The target is a transcriptional regulator from Vibrionaceae.

Target sequence: MHCQKPLYQCFFKAQDRFQDKLTQGGFEPDVIQDYIHSTMNLSSFYEPGAMHENTLLCELFLRRLYFDMLDAIQDPVRSRIFRRVCLDSIHTPLLCLKRFYYHWDDGDIRFLQLQQQLQRIQAPLD

Starting nanobody, numbered sequentially along its chain: QVQLVESGGGLVQAGGSLRLSCAASGSIRFDISMGWYRQAPGKQRELVATIADFDRIRYADSVKGRFTISRDNAKNTVYLQMNSLKPEDTAVYYCRHITLTPDGPYDYWGQGTQVTVSS

A model of the two together, with the target as the first chain:
């Protein structure tokens, strides 16, 4: 629980797999879920109220996941199936960010901005 | 294993301008936060400006409207444009990077660059 190295190792492996467009021609089924889960594990290590609380890092990792998925949805190099699964799964990091931002007075405004960015790209994937 | 290289300091007359830069090199996954601090003789080090992920920027009240922080992510470099300089801005300016490396996040400081504003 107090050792952060395994959390970072899992996160970097998952992030590298997610970002590697060359090996995803056939879409590996666990790439997106591993990135989401490793990010949630890493960010929760730092979340408000945790033993190792660091809200800057918690926010950073959740936002990095969200925007990586948002970029992937819009990326024509990615397969249609990969982009669709990202779109179907992006609610998970968005909900985590909602819970995070509602600790602050301006949290509803900051969350709304994230939600609006997703809404602007929810045109048909083609 | 990240090194910071500061440049751009020097002597300038009051009302003048300087641009500081600070480049990070080494095993970097990405920069979490970059910023500038300063320390005048006999005073504690104080925040000047920070820029965090997704371009979240904060300035000290004493420099708002005169200083502008910016970054070039491709070069892992942060800049501080200092306009309308005053003698009170005389200090050693330190860059700071909170950087994600393969071994985790670390807090790095530069060696400092002298800025001297003469009246």
């Amino acid at each position: 629980m107090h050792c952060q190295k395994p959390l970072y190792q899992c996160f970097f492996k998952a992030q590298d797999r997610f970002q590697d467009k060359l090996t995803q021609g056939g879409f590996e089924p666990d790439v997106i879920q591993d990135y989401i889960h490793s990010t949630m594990n890493l960010s929760s290590f730092y979340e408000p109220g945790a033993m190792h609380e660091n809200t800057l890092l918690c926010e950073l990792f959740l936002r990095r996941l969200y925007f990586d998925m948002l970029d992937a949805i819009q990326d024509p190099v990615r397969s249609r199936i990969f982009r669709r699964v990202c779109l179907d799964s992006i609610h998970t990091p968005l909900l985590c960010l909602k819970r995070f931002y509602y600790h602050w007075d301006d949290g509803d405004i900051r969350f709304l901005q994230l939600q609006q960015q997703l809404q602007r790209i929810q045109a048909p994937l083609d | 294993q990240v090194q910071l290289v500061e440049s751009g300091g020097g002597l300038v007359q009051a009302g003048g301008s300087l641009r500081l830069s600070c480049a990070a090199s080494g095993s970097i996954r990405f920069d979490i936060s970059m910023g500038w601090y300063r320390q005048a003789p006999g005073k504690q080090r104080e925040l000047v400006a920070t820029i965090a992920d997704f371009d979240r920027i904060r300035y000290a009240d004493s420099v708002k409207g005169r200083f502008t922080i910016s970054r070039d992510n491709a070069k892992n470099t942060v800049y501080l444009q200092m306009n309308s300089l005053k003698p009170e801005d005389t200090a050693v300016y330190y860059c700071r990077h909170i950087t994600l490396t393969p071994d985790g996040p670390y807090d790095y400081w530069g060696q400092g660059t002298q800025v001297t504003v003469s009246s």

All structures and outcomes here are computed predictions, and none was measured in a lab.

What happens when the binder takes F54D in CDR2 and L100F in CDR3?

The pair is a predicted loss, so the starting design remains the current lead. Binder F54 had rested against target R63, and L100 against the target's aromatic Y8, F12 and F61. The variant cannot be placed reliably, so its contacts cannot show whether losing one ring or adding the other is responsible.

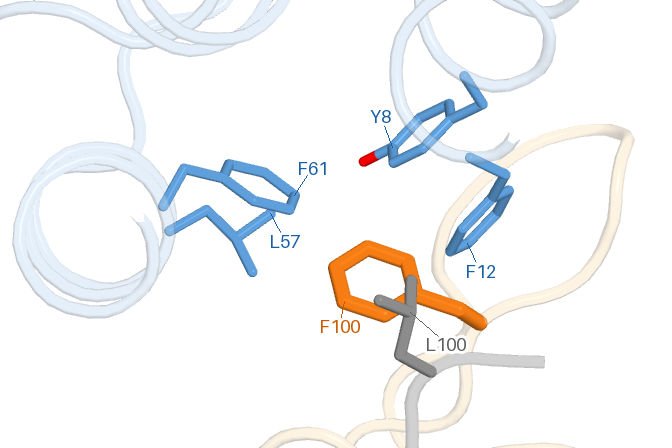
L100F is shown beside target Y8, F12, L57 and F61, with the old side chain gray, the new one orange and target residues blue. Throughout, dashed lines are the polar contacts of just the one model drawn; the description keeps to bonds found in a majority of the models.

How does I32Y in CDR1 fare?

It is favored by the calculation and becomes the current lead. Tyrosine keeps isoleucine's contacts with target L57 and L60 and also reaches L56, suggesting that the ring covers this leucine patch better. Elsewhere, binder F30 and P102 gain contact with target F12 and binder D53 pairs with target R64, while binder R29 loses its hydrogen bond to target Q15.

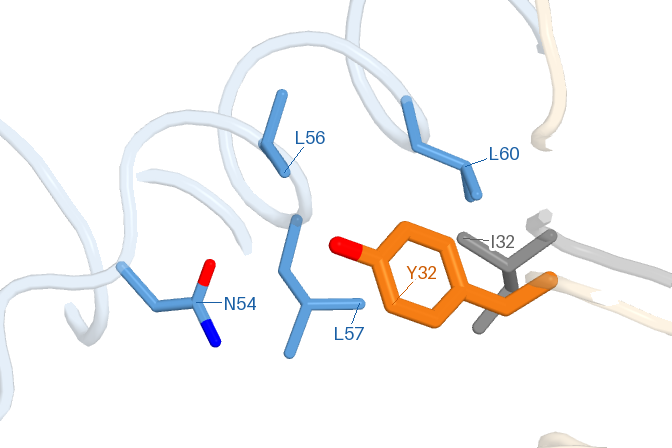
I32Y is shown with target N54, L56, L57 and L60.

What do P102I and G104I do in CDR3?

Predicted affinity is much lower. Binder P102 lay against target F12, and G104 only grazed target Y8. No dependable pose emerges, though replacing both a rigid proline and a flexible glycine may disturb the loop's shape.

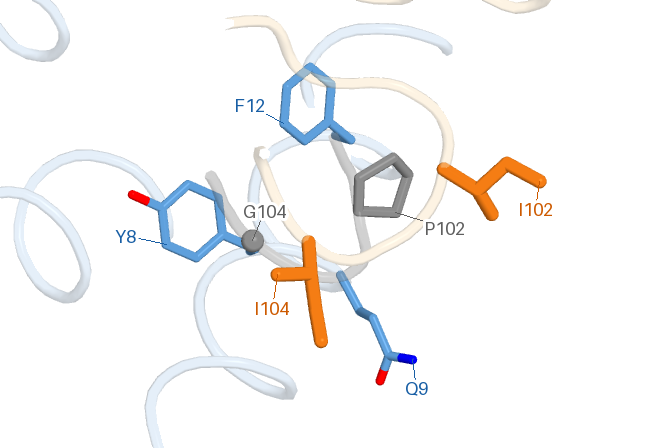
P102I and G104I are laid onto the earlier pose near target Y8, Q9 and F12.

What about D53V in CDR2?

This is a large predicted gain, and it is carried forward. Aspartate touched target L60 and formed a salt bridge with R64, whereas valine sits against target L56 and L60. A small nonpolar side chain seems to suit these leucines well enough to outweigh the lost charge pair. Binder F54 also gains target L56, and binder P102 makes a backbone hydrogen bond with target Q9.

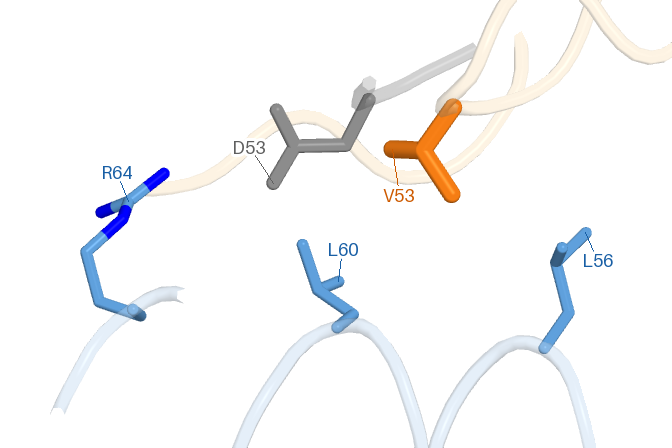
D53V appears beside target L56, L60 and R64.

How does CDR3 respond to L100V with P102D?

Predicted affinity is higher, and both changes join the current lead. Leucine touched target Y8, L57 and F61, while the shorter valine meets Y8 and F12. Binder position 102 gives up its backbone bond to target Q9 and most of its contact with F12, but neighboring binder D103 now hydrogen-bonds to Q9, losing a salt bridge with target K5. Neither change can be credited alone.

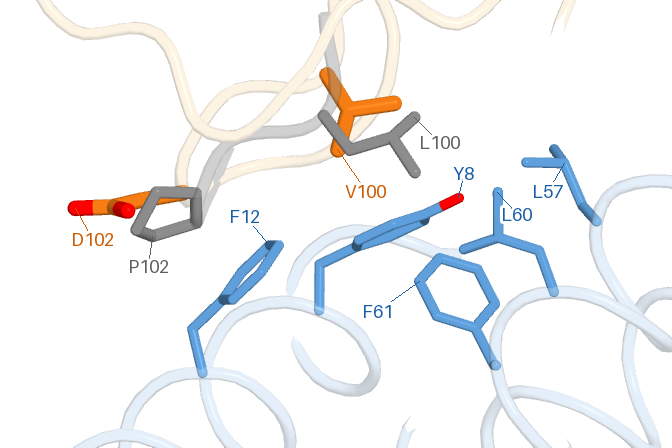
L100V and P102D are shown with target Y8, F12, L57, L60 and F61.

What follows from R29G in CDR1 and F54Y in CDR2?

The calculation strongly disfavors them. Glycine loses the arginine's packing against target F12 and its salt bridge with D16. The binder shifts, and its new tyrosine leaves target L56, E59 and L60 for R64 and F67, hydrogen-bonding to R63, D68 and D71. Binder F30 also loses its hydrophobic contacts, and the new bonds apparently do not compensate.

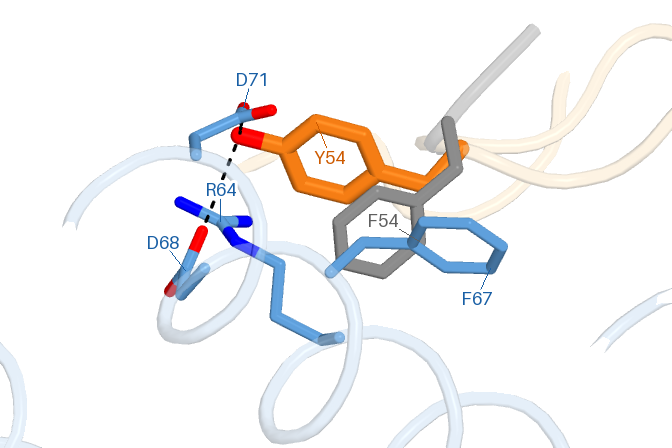
F54Y is shown near target R64, F67, D68 and D71, with the old binder laid onto the new pose.

And F30S in CDR1 with P105A in CDR3?

This round brings a large predicted loss. Binder F30 nestled against target L57, L60 and F61, where serine finds no lasting contact. In a shifted pose, alanine trades proline's contact with target Y8 for L57 and a backbone hydrogen bond to Q4. Uncovering the hydrophobic patch is a plausible cost, though either change could contribute.

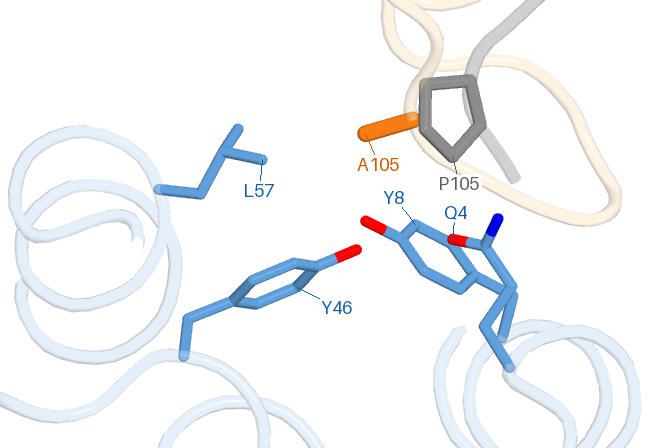
P105A appears with target Q4, Y8, Y46 and L57.

How do R29K and F30Y work out together in CDR1?

Predicted affinity falls sharply. Lysine keeps the positive charge but holds neither target F12 nor D16, and tyrosine retains only target L60 of phenylalanine's partners as the pose moves. Arginine's forked end may matter, or the added hydroxyl may suit a nonpolar site poorly; this round cannot separate the two.

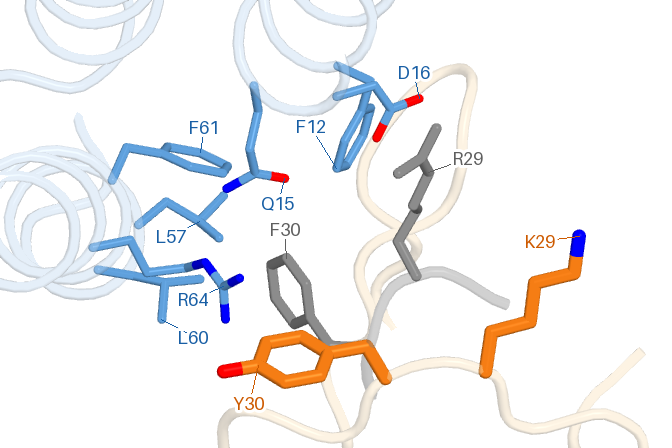
R29K and F30Y are shown with target residues including F12, D16, L57, L60 and F61.

What does V100W in CDR3 bring?

It brings a large predicted loss. Valine fitted against target Y8 and F12, and with tryptophan no trustworthy arrangement is found. Crowding is a reasonable guess, consistent with the earlier round containing L100F, but there are no new contacts to confirm it.

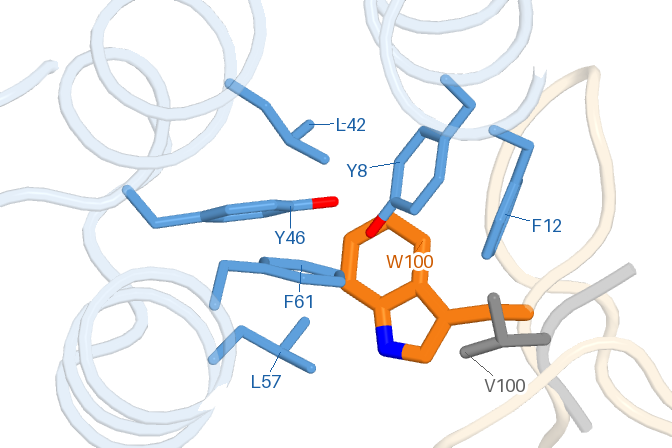
V100W is laid onto the earlier pose among target Y8, F12, L42, Y46, L57 and F61.

What is the effect of F30R in CDR1?

It is strongly disfavored by the calculation. The ring's contacts with target L57, L60 and F61 give way to a positive charge near target R64, which probably repels it. The pose shifts, and binder Y32 and V53 lose contacts too. As a lone change, this supports a need for nonpolar bulk at position 30.

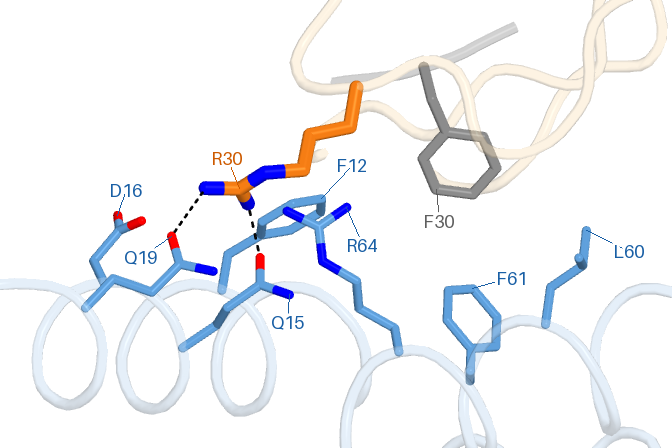
F30R is shown with target residues including F12, L60, F61 and R64.

Where does V53Y in CDR2 leave the design?

Its predicted affinity is lower. Tyrosine keeps target L60 and adds a hydrogen bond to R64 but gives up L56, and binder F30 loses target L57. As with the original aspartate, a polar link to R64 appears less useful than compact packing against both leucines.

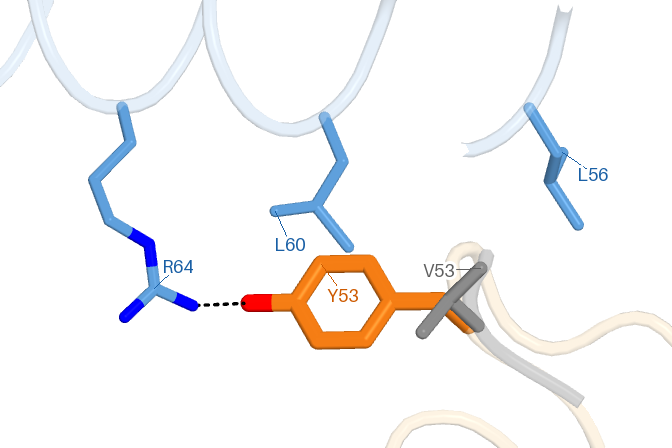
V53Y appears beside target L56, L60 and R64.

How about Y32L in CDR1?

The predicted loss is large. In the current lead, binder Y32 lies against target N54, L56 and L57 and hydrogen-bonds to N54. Leucine keeps only the two leucine contacts, and binder F30 again loses target L57. Tyrosine's advantage may be that it serves both the nonpolar patch and its polar edge.

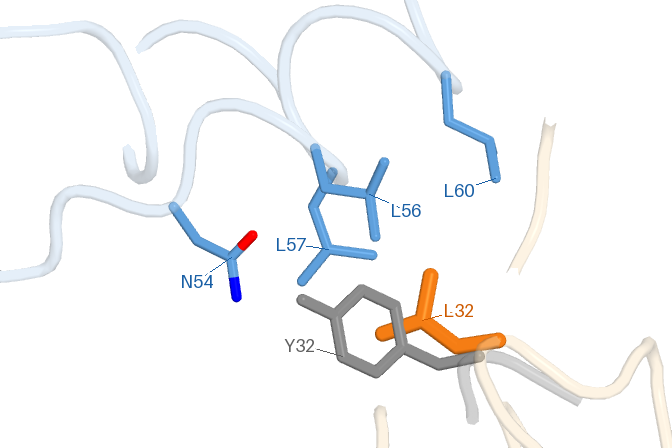
Y32L is drawn with target N54, L56, L57 and L60.

What comes of R29S in CDR1 with V100L in CDR3?

The calculation disfavors the pair heavily. Binder R29 had engaged target F12 and D16, and V100 target Y8 and F12, but the variant's placement is too uncertain to read. Earlier leads tolerated leucine at position 100, which casts suspicion on losing the arginine, although their CDR3 also differed at position 102.

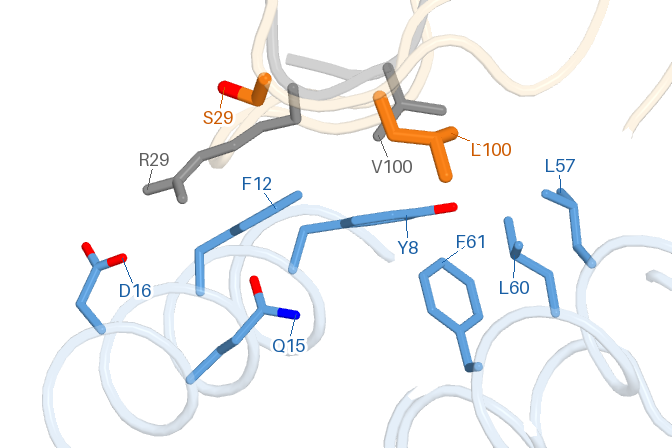
R29S and V100L are shown with target residues including Y8, F12, D16 and F61.

What does P105S do in CDR3?

Predicted affinity is far lower. Proline's contact with target Y8 is replaced by a backbone hydrogen bond to Q4. Binder D103 also loses its bond to target Q9, and binder F30 its contact with target L57. Proline may both cover the aromatic ring and hold the loop in position.

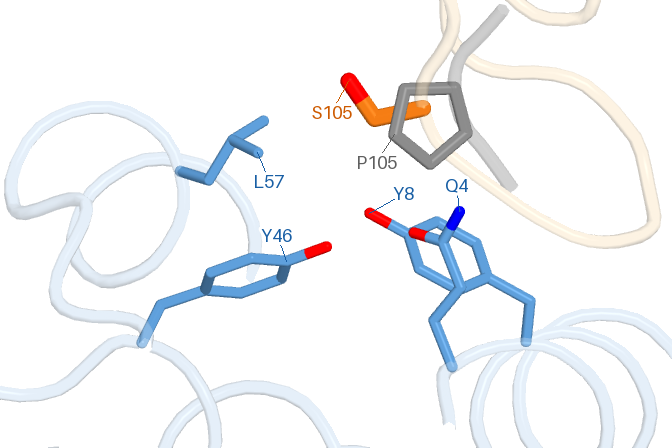
P105S appears with target Q4, Y8, Y46 and L57.

How do R56Q in CDR2 and D102Y in CDR3 fare?

Together they give a large predicted loss. Glutamine touches target L56 as arginine did, and tyrosine settles against target F12, which aspartate only brushed. Binder R29 gains a hydrogen bond to target Q15, while binder D103 loses its bond to target Q9. These contacts do not readily explain so large a drop.

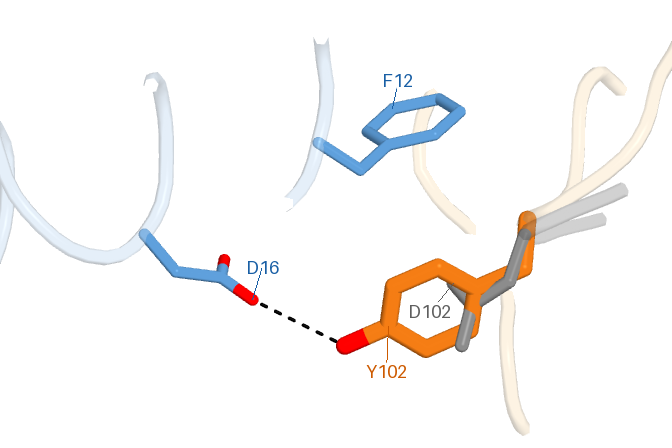
D102Y is shown near target F12 and D16.

What happens with Y32H in CDR1 and D102E in CDR3?

They are strongly disfavored by the calculation. Histidine keeps target L56 and L57 but loses N54, while glutamate, like aspartate, hardly meets the target. The bond from binder D103 to target Q9 disappears, and binder R56 pairs with target E59 while nearing the like-charged R110. Losing N54 echoes Y32L, though the two changes are not tested apart.

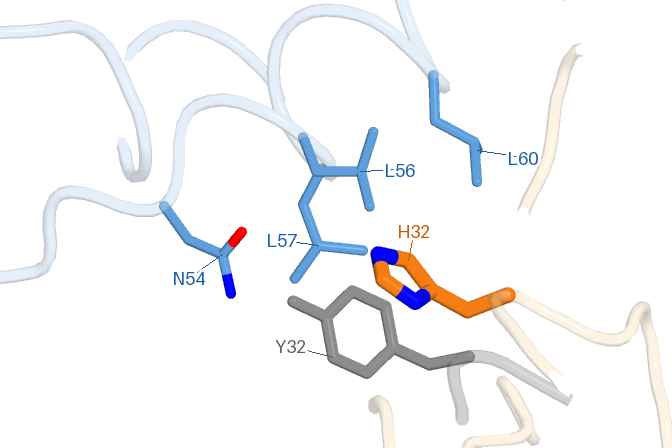
Y32H is drawn with target N54, L56, L57 and L60.

The best design overall carries I32Y, D53V, L100V and P102D, with a confidently modelled interface and a large predicted gain over the start.

Final sequence: QVQLVESGGGLVQAGGSLRLSCAASGSIRFDYSMGWYRQAPGKQRELVATIAVFDRIRYADSVKGRFTISRDNAKNTVYLQMNSLKPEDTAVYYCRHITVTDDGPYDYWGQGTQVTVSS

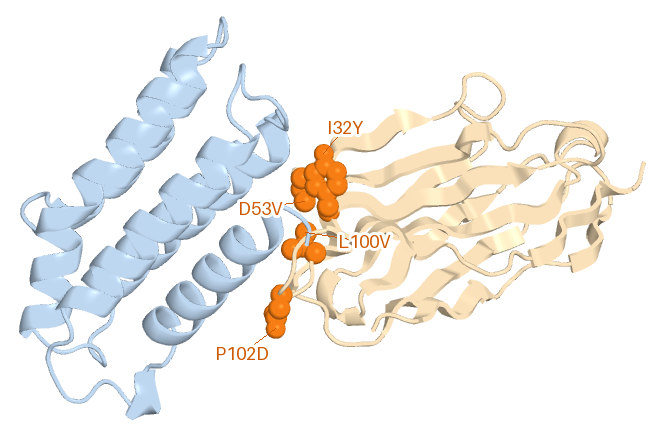
The whole final complex shows the target in pale blue and the binder in pale orange, with the changed side chains as orange spheres.

So what does this target want from a binder?

The predictions favor close nonpolar packing on two helical patches of the target, one around L56, L57, L60 and F61 and the other around Y8 and F12. In the binder's CDR1, that means phenylalanine at 30, tyrosine at 32 to reach target N54 as well, and arginine at 29 to pair with target D16. In CDR2, they favor compact valine at 53, with F54 lying against target L56, E59, L60 and R63. Support for binder R29 and F54 is less direct, since neither was changed alone. In CDR3, they favor a modest aliphatic side chain at 100, proline at 105, and a loop that lets D103 reach target Q9.

The calculations argue against polar or charged residues at binder position 30, bulky aromatics at 53 or 100, and trading established hydrophobic packing for a new hydrogen bond.